The target was the bacterial bifunctional deaminase-reductase C-terminal domain-containing protein from Acinetobacter.

Target sequence: MSIKGYIASSADGYIASVDGSVDFLTPYQHIDCGYDQFIQDIDIVVMGRKTYEVICELGDQWPYPEQQGIIVSSNSDLALTHPSLSVWNQDLFRLVEHLKSKTEINVWIVGGTQLQNFFIENNLLDVLEVFEMPVMLGDGIPLFPKFNCPSYALKSIHAEMIEETIIKKTYHFK

Starting minibinder sequence: SREARLRRRLERMDRAGPGPSFELQIYAYRMLKNDDKDDGESAAAIIRRFLADDGDKLSPSFRQFLEVYLEHA

A model of the two together, with the target as the first chain:
Amino acid sequence: MSIKGYIASSADGYIASVDGSVDFLTPYQHIDCGYDQFIQDIDIVVMGRKTYEVICELGDQWPYPEQQGIIVSSNSDLALTHPSLSVWNQDLFRLVEHLKSKTEINVWIVGGTQLQNFFIENNLLDVLEVFEMPVMLGDGIPLFPKFNCPSYALKSIHAEMIEETIIKKTYHFK
Amino acid sequence: SREARLRRRLERMDRAGPGPSFELQIYAYRMLKNDDKDDGESAAAIIRRFLADDGDKLSPSFRQFLEVYLEHA
Repeated sequence: MSIKGYIASSADGYIASVDGSVDFLTPYQHIDCGYDQFIQDIDIVVMGRKTYEVICELGDQWPYPEQQGIIVSSNSDLALTHPSLSVWNQDLFRLVEHLKSKTEINVWIVGGTQLQNFFIENNLLDVLEVFEMPVMLGDGIPLFPKFNCPSYALKSIHAEMIEETIIKKTYHFK
Repeated sequence: SREARLRRRLERMDRAGPGPSFELQIYAYRMLKNDDKDDGESAAAIIRRFLADDGDKLSPSFRQFLEVYLEHA
């Protein structure tokens, strides 16, 4: 089983501008970063309530019809738009125990930032794919903020160029 | 009509913004690329007309998103 992240950053290590905007991604939106290959191996998507709500606002079609979805929210009565969805209203360490009890599955932590940081800070992420855009933001929401954890080594890091423009970095934590 | 449905979807996307993250921008882009062509007109043709009619009313960020989409359509 594997718990994975999939994210873009600026060259100087930010995932968004200070106001939360991801406009820096717009010039590169047409470049294929391998999403179809990534998503086809995912069994479960996990996301926070705010991320779920933005997805519902963007369109009429649920983007993860072939995956189970877990929405992290204190509101167990949250209206769900697809039969593959469920709400997790318990603490996140119990969620991790639940996910790890499943064998031969791949989990994608879709976001938001607080949820992704929980997994990294607690050394619970197995793989992170980072797509580094050729943009300097100067300030913003950091890809890796200050974590309250001892230092730990990664198993490996692999990097490749996409269209001579984007650096795909694959962090193998375990 | 299909154009009316797409215009309403574009207006919703403008209000929601391109999303706070990489994966949501991928979703938005792919939704446009996968749009239905039942009446024979491409999403790009409808988006060009939408921008001509209402482009001044869109947020600058969403207008740029659509303009970049059209450059590669």

All structures and binding effects here were computed, and would need experiments to confirm them.

## Step 1: R9L and L24V

Let's begin with R9L in the binder's helix 1 and L24V in helix 2, which together left predicted binding essentially unchanged. Position 9 only grazed the target with either side chain. Leucine 24 had rested against the target's V54, I55 and L58, whereas the shorter valine reached just V54. Meanwhile, binder R12 picked up contact with target E57. A smaller aliphatic residue at 24 therefore seemed tolerable, at least in this pairing. The starting sequence remained the working design.

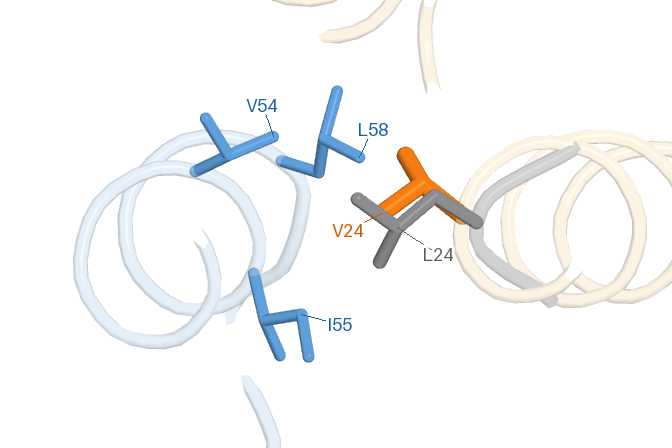
L24V beside target V54, I55 and L58, with the old side chain gray, the new one orange and the target's residues blue. Here and below, any dashes link polar atoms that lie close in one sampled model; only those that persist from model to model count as bonds in the text.

## Step 2: R30N

With R30N in helix 2, predicted affinity stayed about level, and the replacement was not kept. The arginine had lain against target Y35 and formed a salt bridge with target D36; asparagine made no lasting contact. Binder P20 and Q25 also lost some packing. Why so little effect? Perhaps the salt bridge gained little over leaving both charges in water.

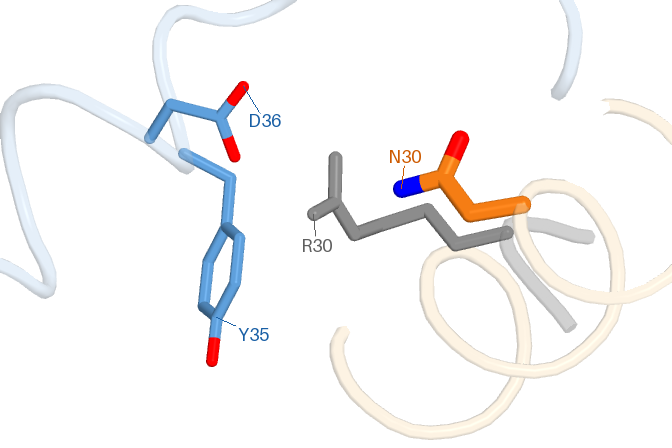
R30N with target Y35 and D36.

## Step 3: R12K and V68D

This step combined R12K in helix 1 with V68D in helix 4, and computed binding went down sharply. Binder R12 had paired with target D60, while V68 had sat against target T26 and Q29. The variant could not be placed reliably on the target. Lysine preserved the positive charge, so the likelier culprit was the aspartate, which put a charge where a nonpolar side chain had packed, but the two were not tested apart.

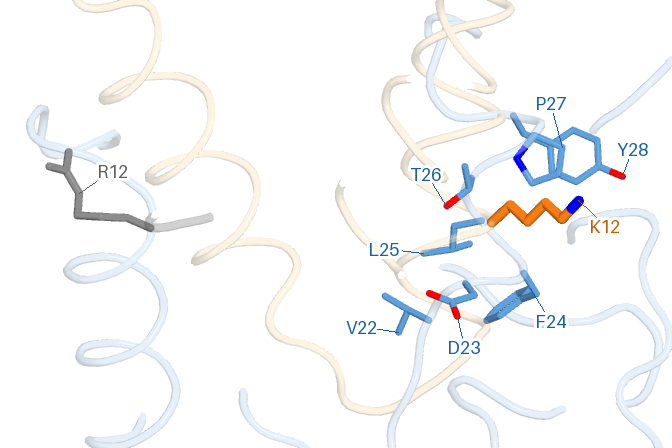
R12K, with the variant overlaid on the earlier design's pose and target residues V22 through Y28 drawn.

## Step 4: Q64Y

Predicted binding was improved by Q64Y in helix 4. Glutamine had touched target T26, and tyrosine extended that contact to P27. Aromatic rings often stack well on proline, which may explain the gain. Elsewhere, binder Y27 came against target G59, and binder Y69 gained a backbone hydrogen bond with target Q29. This variant became the working design.

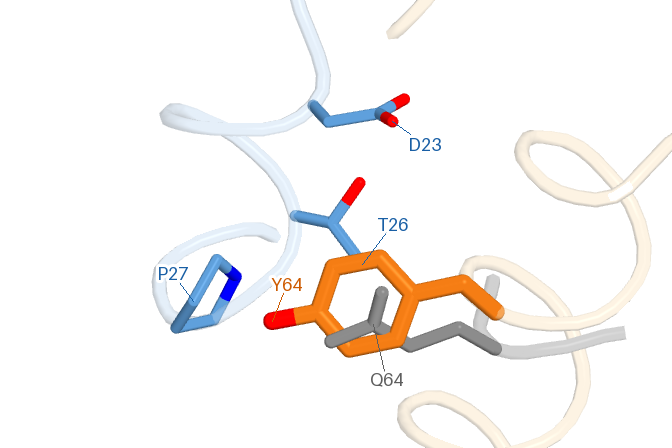
Q64Y alongside target D23, T26 and P27.

## Step 5: Q25V and S61R

Next came Q25V in helix 2 and S61R in helix 4, and the modelled interaction got weaker. Valine kept the glutamine's contact with target L25 but could not supply its hydrogen bond to T26. Arginine 61 traded the serine's hydrogen bond to target D23 for salt bridges with D19 and D23. Binder L24 slipped off target L58, and the recent gains at binder Y27 and Y69 disappeared. Whichever replacement was responsible, the new salt bridges apparently did not cover the losses.

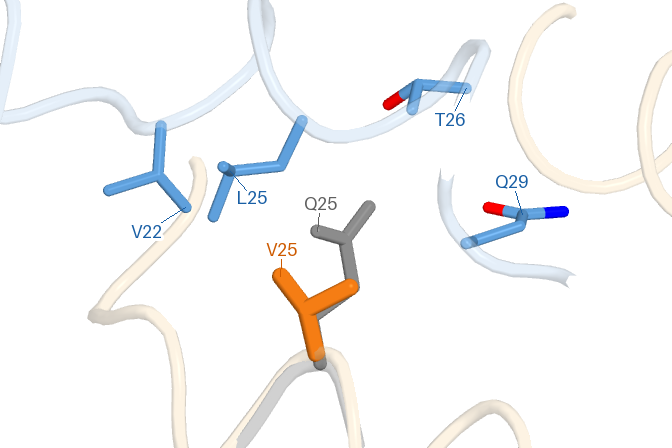
Q25V among target V22, L25, T26 and Q29.

## Step 6: L24Y

Back in helix 2, L24Y gave lower predicted affinity. Where leucine had fitted against target V54, I55 and L58, tyrosine met only L58, and binder M31 lost its own contact with that residue. Recall that valine had seemed acceptable here. This patch probably accommodated modest aliphatic side chains more easily than a large, rigid ring with a polar tip.

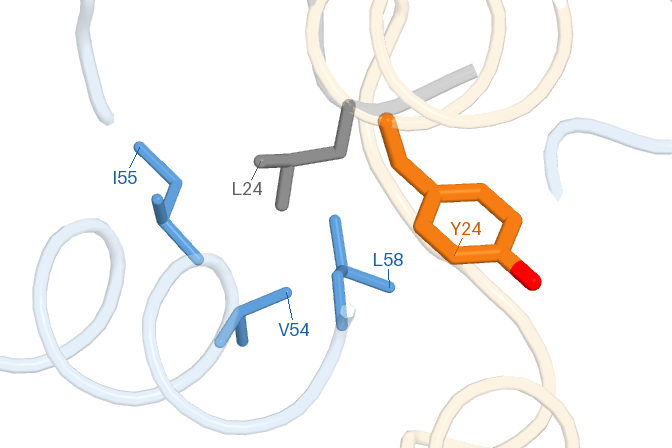
L24Y next to target V54, I55 and L58.

## Step 7: A16V

The helix 1 replacement A16V made no real difference to computed binding. In the working design, alanine touched target E57 and L58. Valine held on to both and added V54, although binder Y27 lost touch with target G59. There seemed to be room for a slightly larger nonpolar group but no net reward, and alanine stayed.

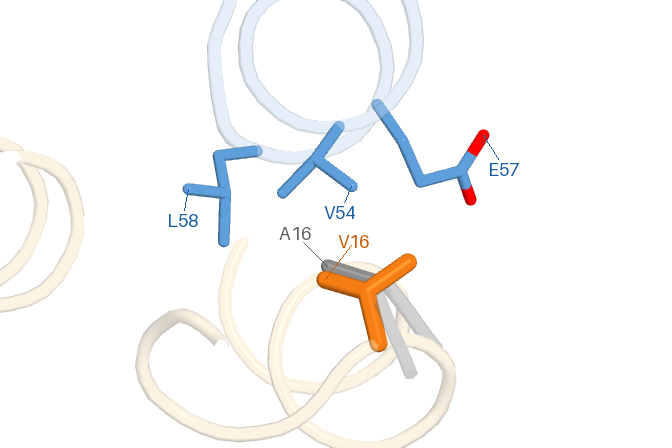
A16V with target V54, E57 and L58.

## Step 8: Y64E and H72E

Two glutamates entered helix 4, as Y64E and H72E, and predicted binding was greatly reduced. Tyrosine 64 had covered target T26 and P27, and histidine 72 had leaned on target H30. No dependable arrangement emerged for the variant. Losing the rings could have been enough, and a negative charge at 64 might also have been repelled by target D23.

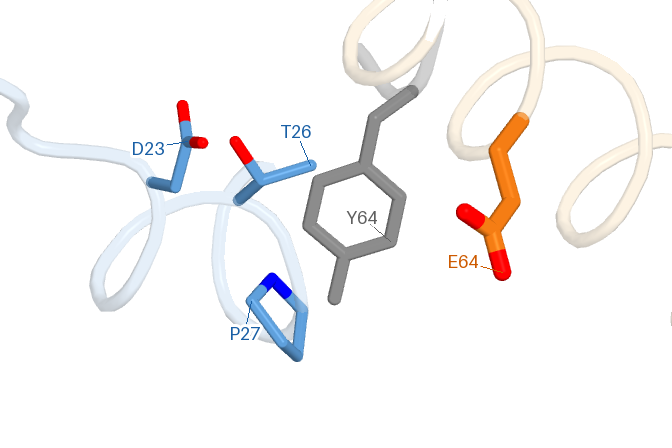
Y64E, superimposed on the earlier design's pose, near target D23, T26 and P27.

## Step 9: V68L

On its own, V68L in helix 4 was expected to reduce affinity substantially. Valine had nestled against target T26 and Q29, whereas leucine met T26 and P27. Binder Y69 also lost its backbone hydrogen bond with target Q29, and binder Y27 its contact with target G59. Notice that the side chain was still hydrophobic and only one carbon larger. Shape seemed to matter here, with the longer leucine perhaps nudging helix 4 away from target Q29.

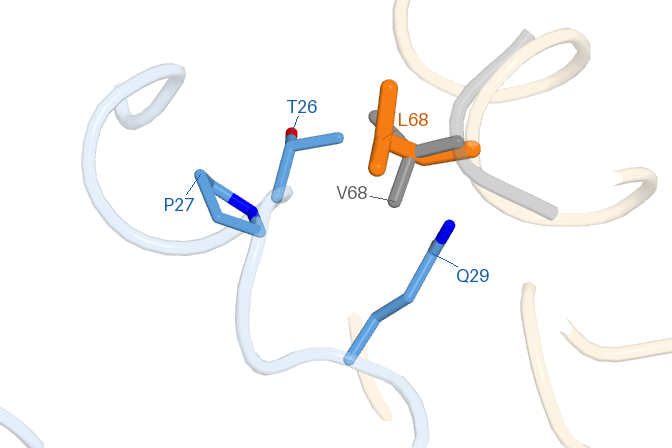
V68L beside target T26, P27 and Q29.

## Step 10: F65R

One turn back along helix 4, F65R made the modelled interaction much weaker. Phenylalanine had pressed against target Q29, with a backbone hydrogen bond to the same residue. The arginine variant had no trustworthy placement, so its contacts could not be read. A flexible, charged chain was plausibly a poor substitute for the flat nonpolar ring, which may also have steadied the binder's own fold.

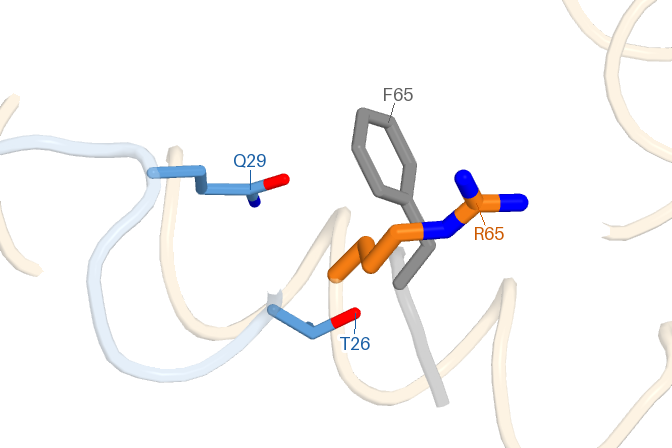
F65R with target T26 and Q29.

## Step 11: A16R

Computed binding went down with A16R in helix 1. Alanine had touched target E57 and L58; arginine formed a salt bridge with E57 but gave up L58, as did binder L24. Since valine had been tolerated, the problem was probably arginine's length or charge disturbing the nonpolar packing around target L58. As in step 5, a new salt bridge was no guarantee of progress.

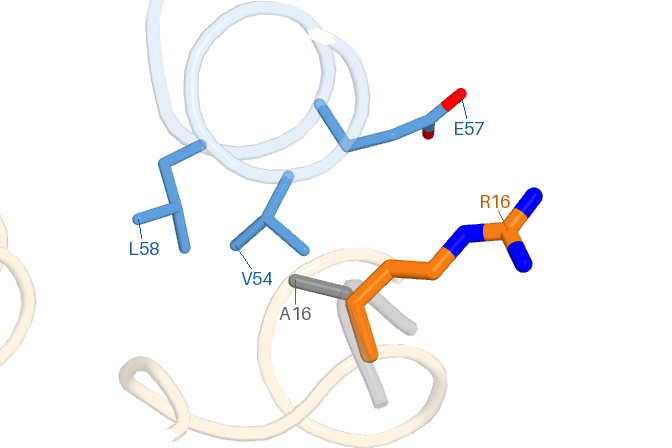
A16R near target V54, E57 and L58.

## Step 12: Y64S and V68L

When Y64S and V68L were combined in helix 4, predicted affinity was far lower. Serine removed the ring that had lain over target T26 and P27, and leucine replaced the valine seated at target T26 and Q29. The variant's position on the target was uncertain. Because V68L alone had already been very costly, we cannot tell how much the serine added.

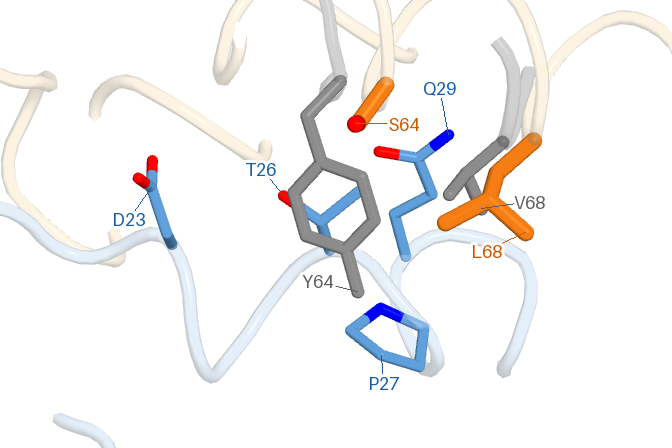
V68L and Y64S with target D23, T26, P27 and Q29.

## Step 13: F22M

Near the beginning of helix 2, F22M reduced predicted binding. Phenylalanine had reached the target's strand residues Y6, I7, A8 and F131, as well as L25 on a target helix. Methionine retained the strand contacts but exchanged L25 for C33, and binder Y27 drew away from target G59. The neighbors were much the same, so this largely hydrophobic pocket may simply have been better filled by a rigid ring than by a slender, flexible chain.

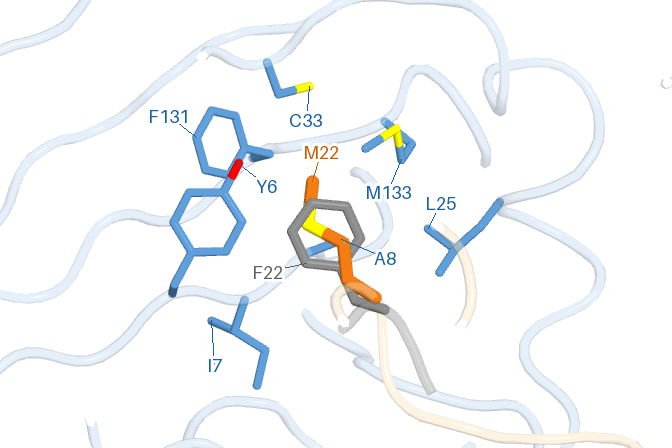
F22M among target Y6, I7, A8, L25, C33 and F131.

## Step 14: M13G

After M13G in helix 1, computed binding went down steeply. Methionine had rested on target L58, and with glycine no convincing complex was obtained. Two explanations were plausible, and both could have applied: glycine offered no side chain to cover that leucine, and its flexible backbone tends to destabilize helices.

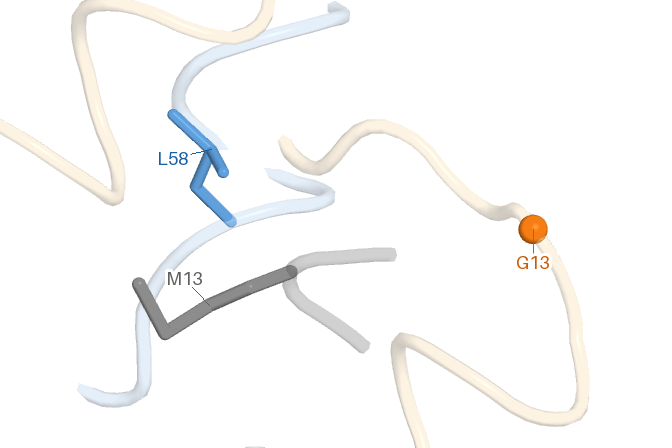
M13G, laid over the earlier design's pose, beside target L58.

## Step 15: S21D and H72L

Here S21D, in the loop before helix 2, accompanied H72L in helix 4, and the modelled interaction got far weaker. Serine had merely brushed target V22, while histidine had lain against target H30. The variant could not be positioned with any certainty. A charge at the edge of the interface might have hurt, as might losing the histidine ring; this pair could not distinguish them.

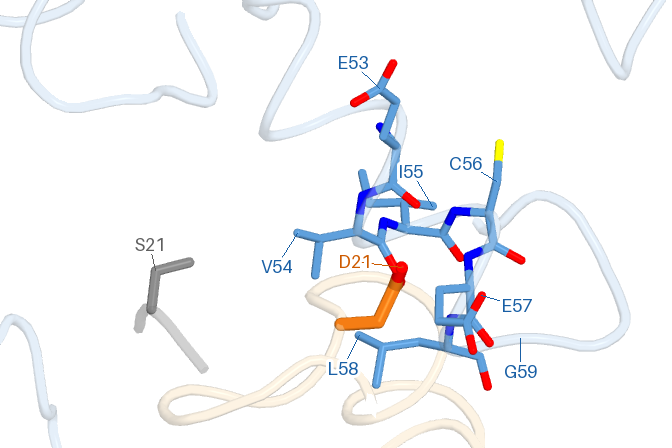
S21D, with the variant set onto the earlier design's pose and target residues E53 through G59 drawn.

## Step 16: P20K

In the same binder loop, P20K was expected to enhance affinity. Proline had only skimmed target V22, and lysine made similarly faint contact with target G20 and V22. But next door, binder G19 gained a backbone-to-backbone hydrogen bond with target V22. Releasing proline's constraint probably let the loop settle differently, so the benefit may have owed little to lysine's charge. P20K joined Q64Y in the working design.

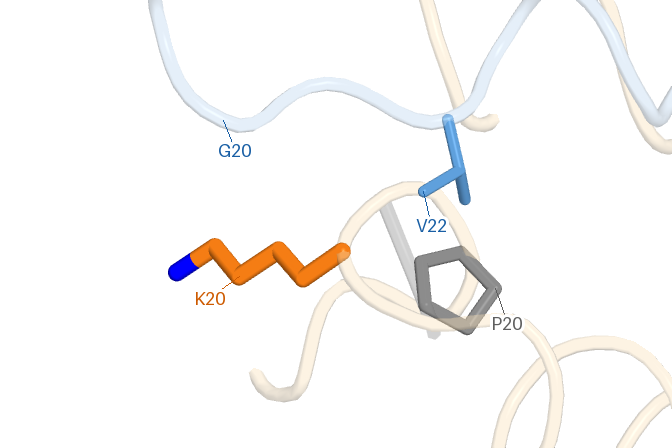
P20K near target G20 and V22.

## Step 17: S21F and H72L

Pairing S21F in the loop with H72L in helix 4 left predicted affinity much lower. Once again, the replacements took away a serine lightly touching target V22 and a histidine against target H30, and no reliable complex resulted. Phenylalanine may have crowded the loop. Yet every variant lacking binder H72 had fared badly, which cast suspicion on its loss, even though it was never replaced alone.

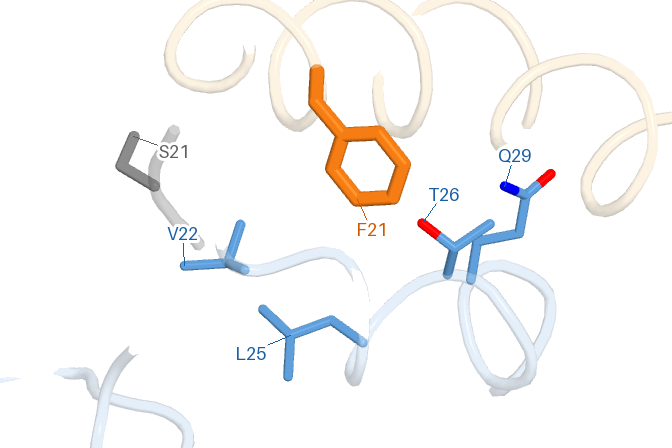
S21F, overlaid on the earlier design's pose, with target V22, L25, T26 and Q29.

## Step 18: Y27L and L70V

With Y27L in helix 2 and L70V in helix 4, computed binding went up. Tyrosine 27 had contacted target L58 and P63 and hydrogen-bonded to the backbone of Q61. Leucine gave up that bond, kept the packing and added target I55. Position 70 had no stable contact before or after. Elsewhere, binder F22 gained target C33, and binder Y64 gained target D23. A better hydrophobic fit at 27 was an appealing explanation, but L70V could have contributed through the binder's fold. Both replacements were carried forward.

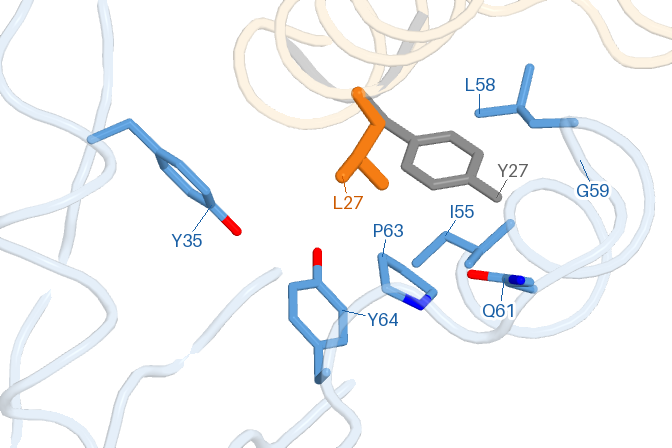
Y27L among target I55, L58, G59, Q61 and P63.

## The resulting design

The best design overall carried P20K, Y27L, Q64Y and L70V, and its predicted affinity was far higher than that of the starting sequence.

Final sequence: SREARLRRRLERMDRAGPGKSFELQILAYRMLKNDDKDDGESAAAIIRRFLADDGDKLSPSFRYFLEVYVEHA

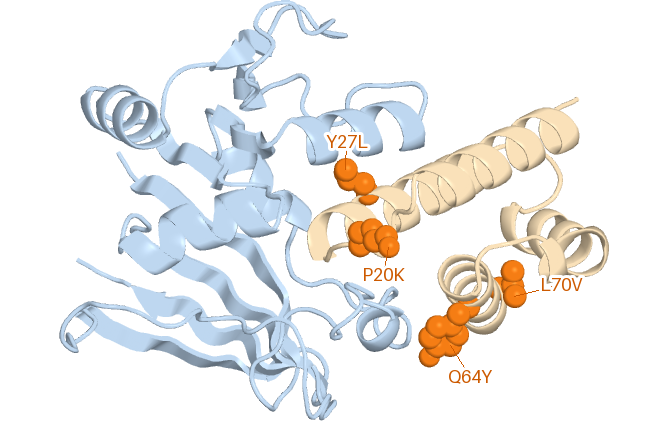
The whole final complex, with the target pale blue, the binder pale orange and side chains that differ from the start as orange spheres.

So what did this target want from a binder? First, the predictions favored well-fitted hydrophobic side chains. At binder position 22, phenylalanine suited the pocket around target Y6, I7, A8 and F131 better than methionine. The target helix bearing V54, I55 and L58 was best served by methionine at binder position 13, alanine or valine at 16, a modest aliphatic residue at 24 and leucine at 27, the last tested only with L70V.

Second, they favored a close match between helix 4 and the target stretch from T26 to H30: tyrosine at 64, phenylalanine at 65, valine at 68 and probably histidine at 72. In the binder loop, lysine was preferred to proline at 20, apparently letting the backbone reach target V22.

The things to avoid, by these predictions, were glycine at 13, arginine at 16 or 65, tyrosine at 24 and even a little extra length at 68. Variants with new acidic residues on helix 4's contact face also did poorly, though always with two replacements at once. Losing the salt bridge to target D36 cost little, and variants that added salt bridges at 16 or 61 fell behind, so predicted binding seemed to depend more on shape and packing than on extra charge pairs.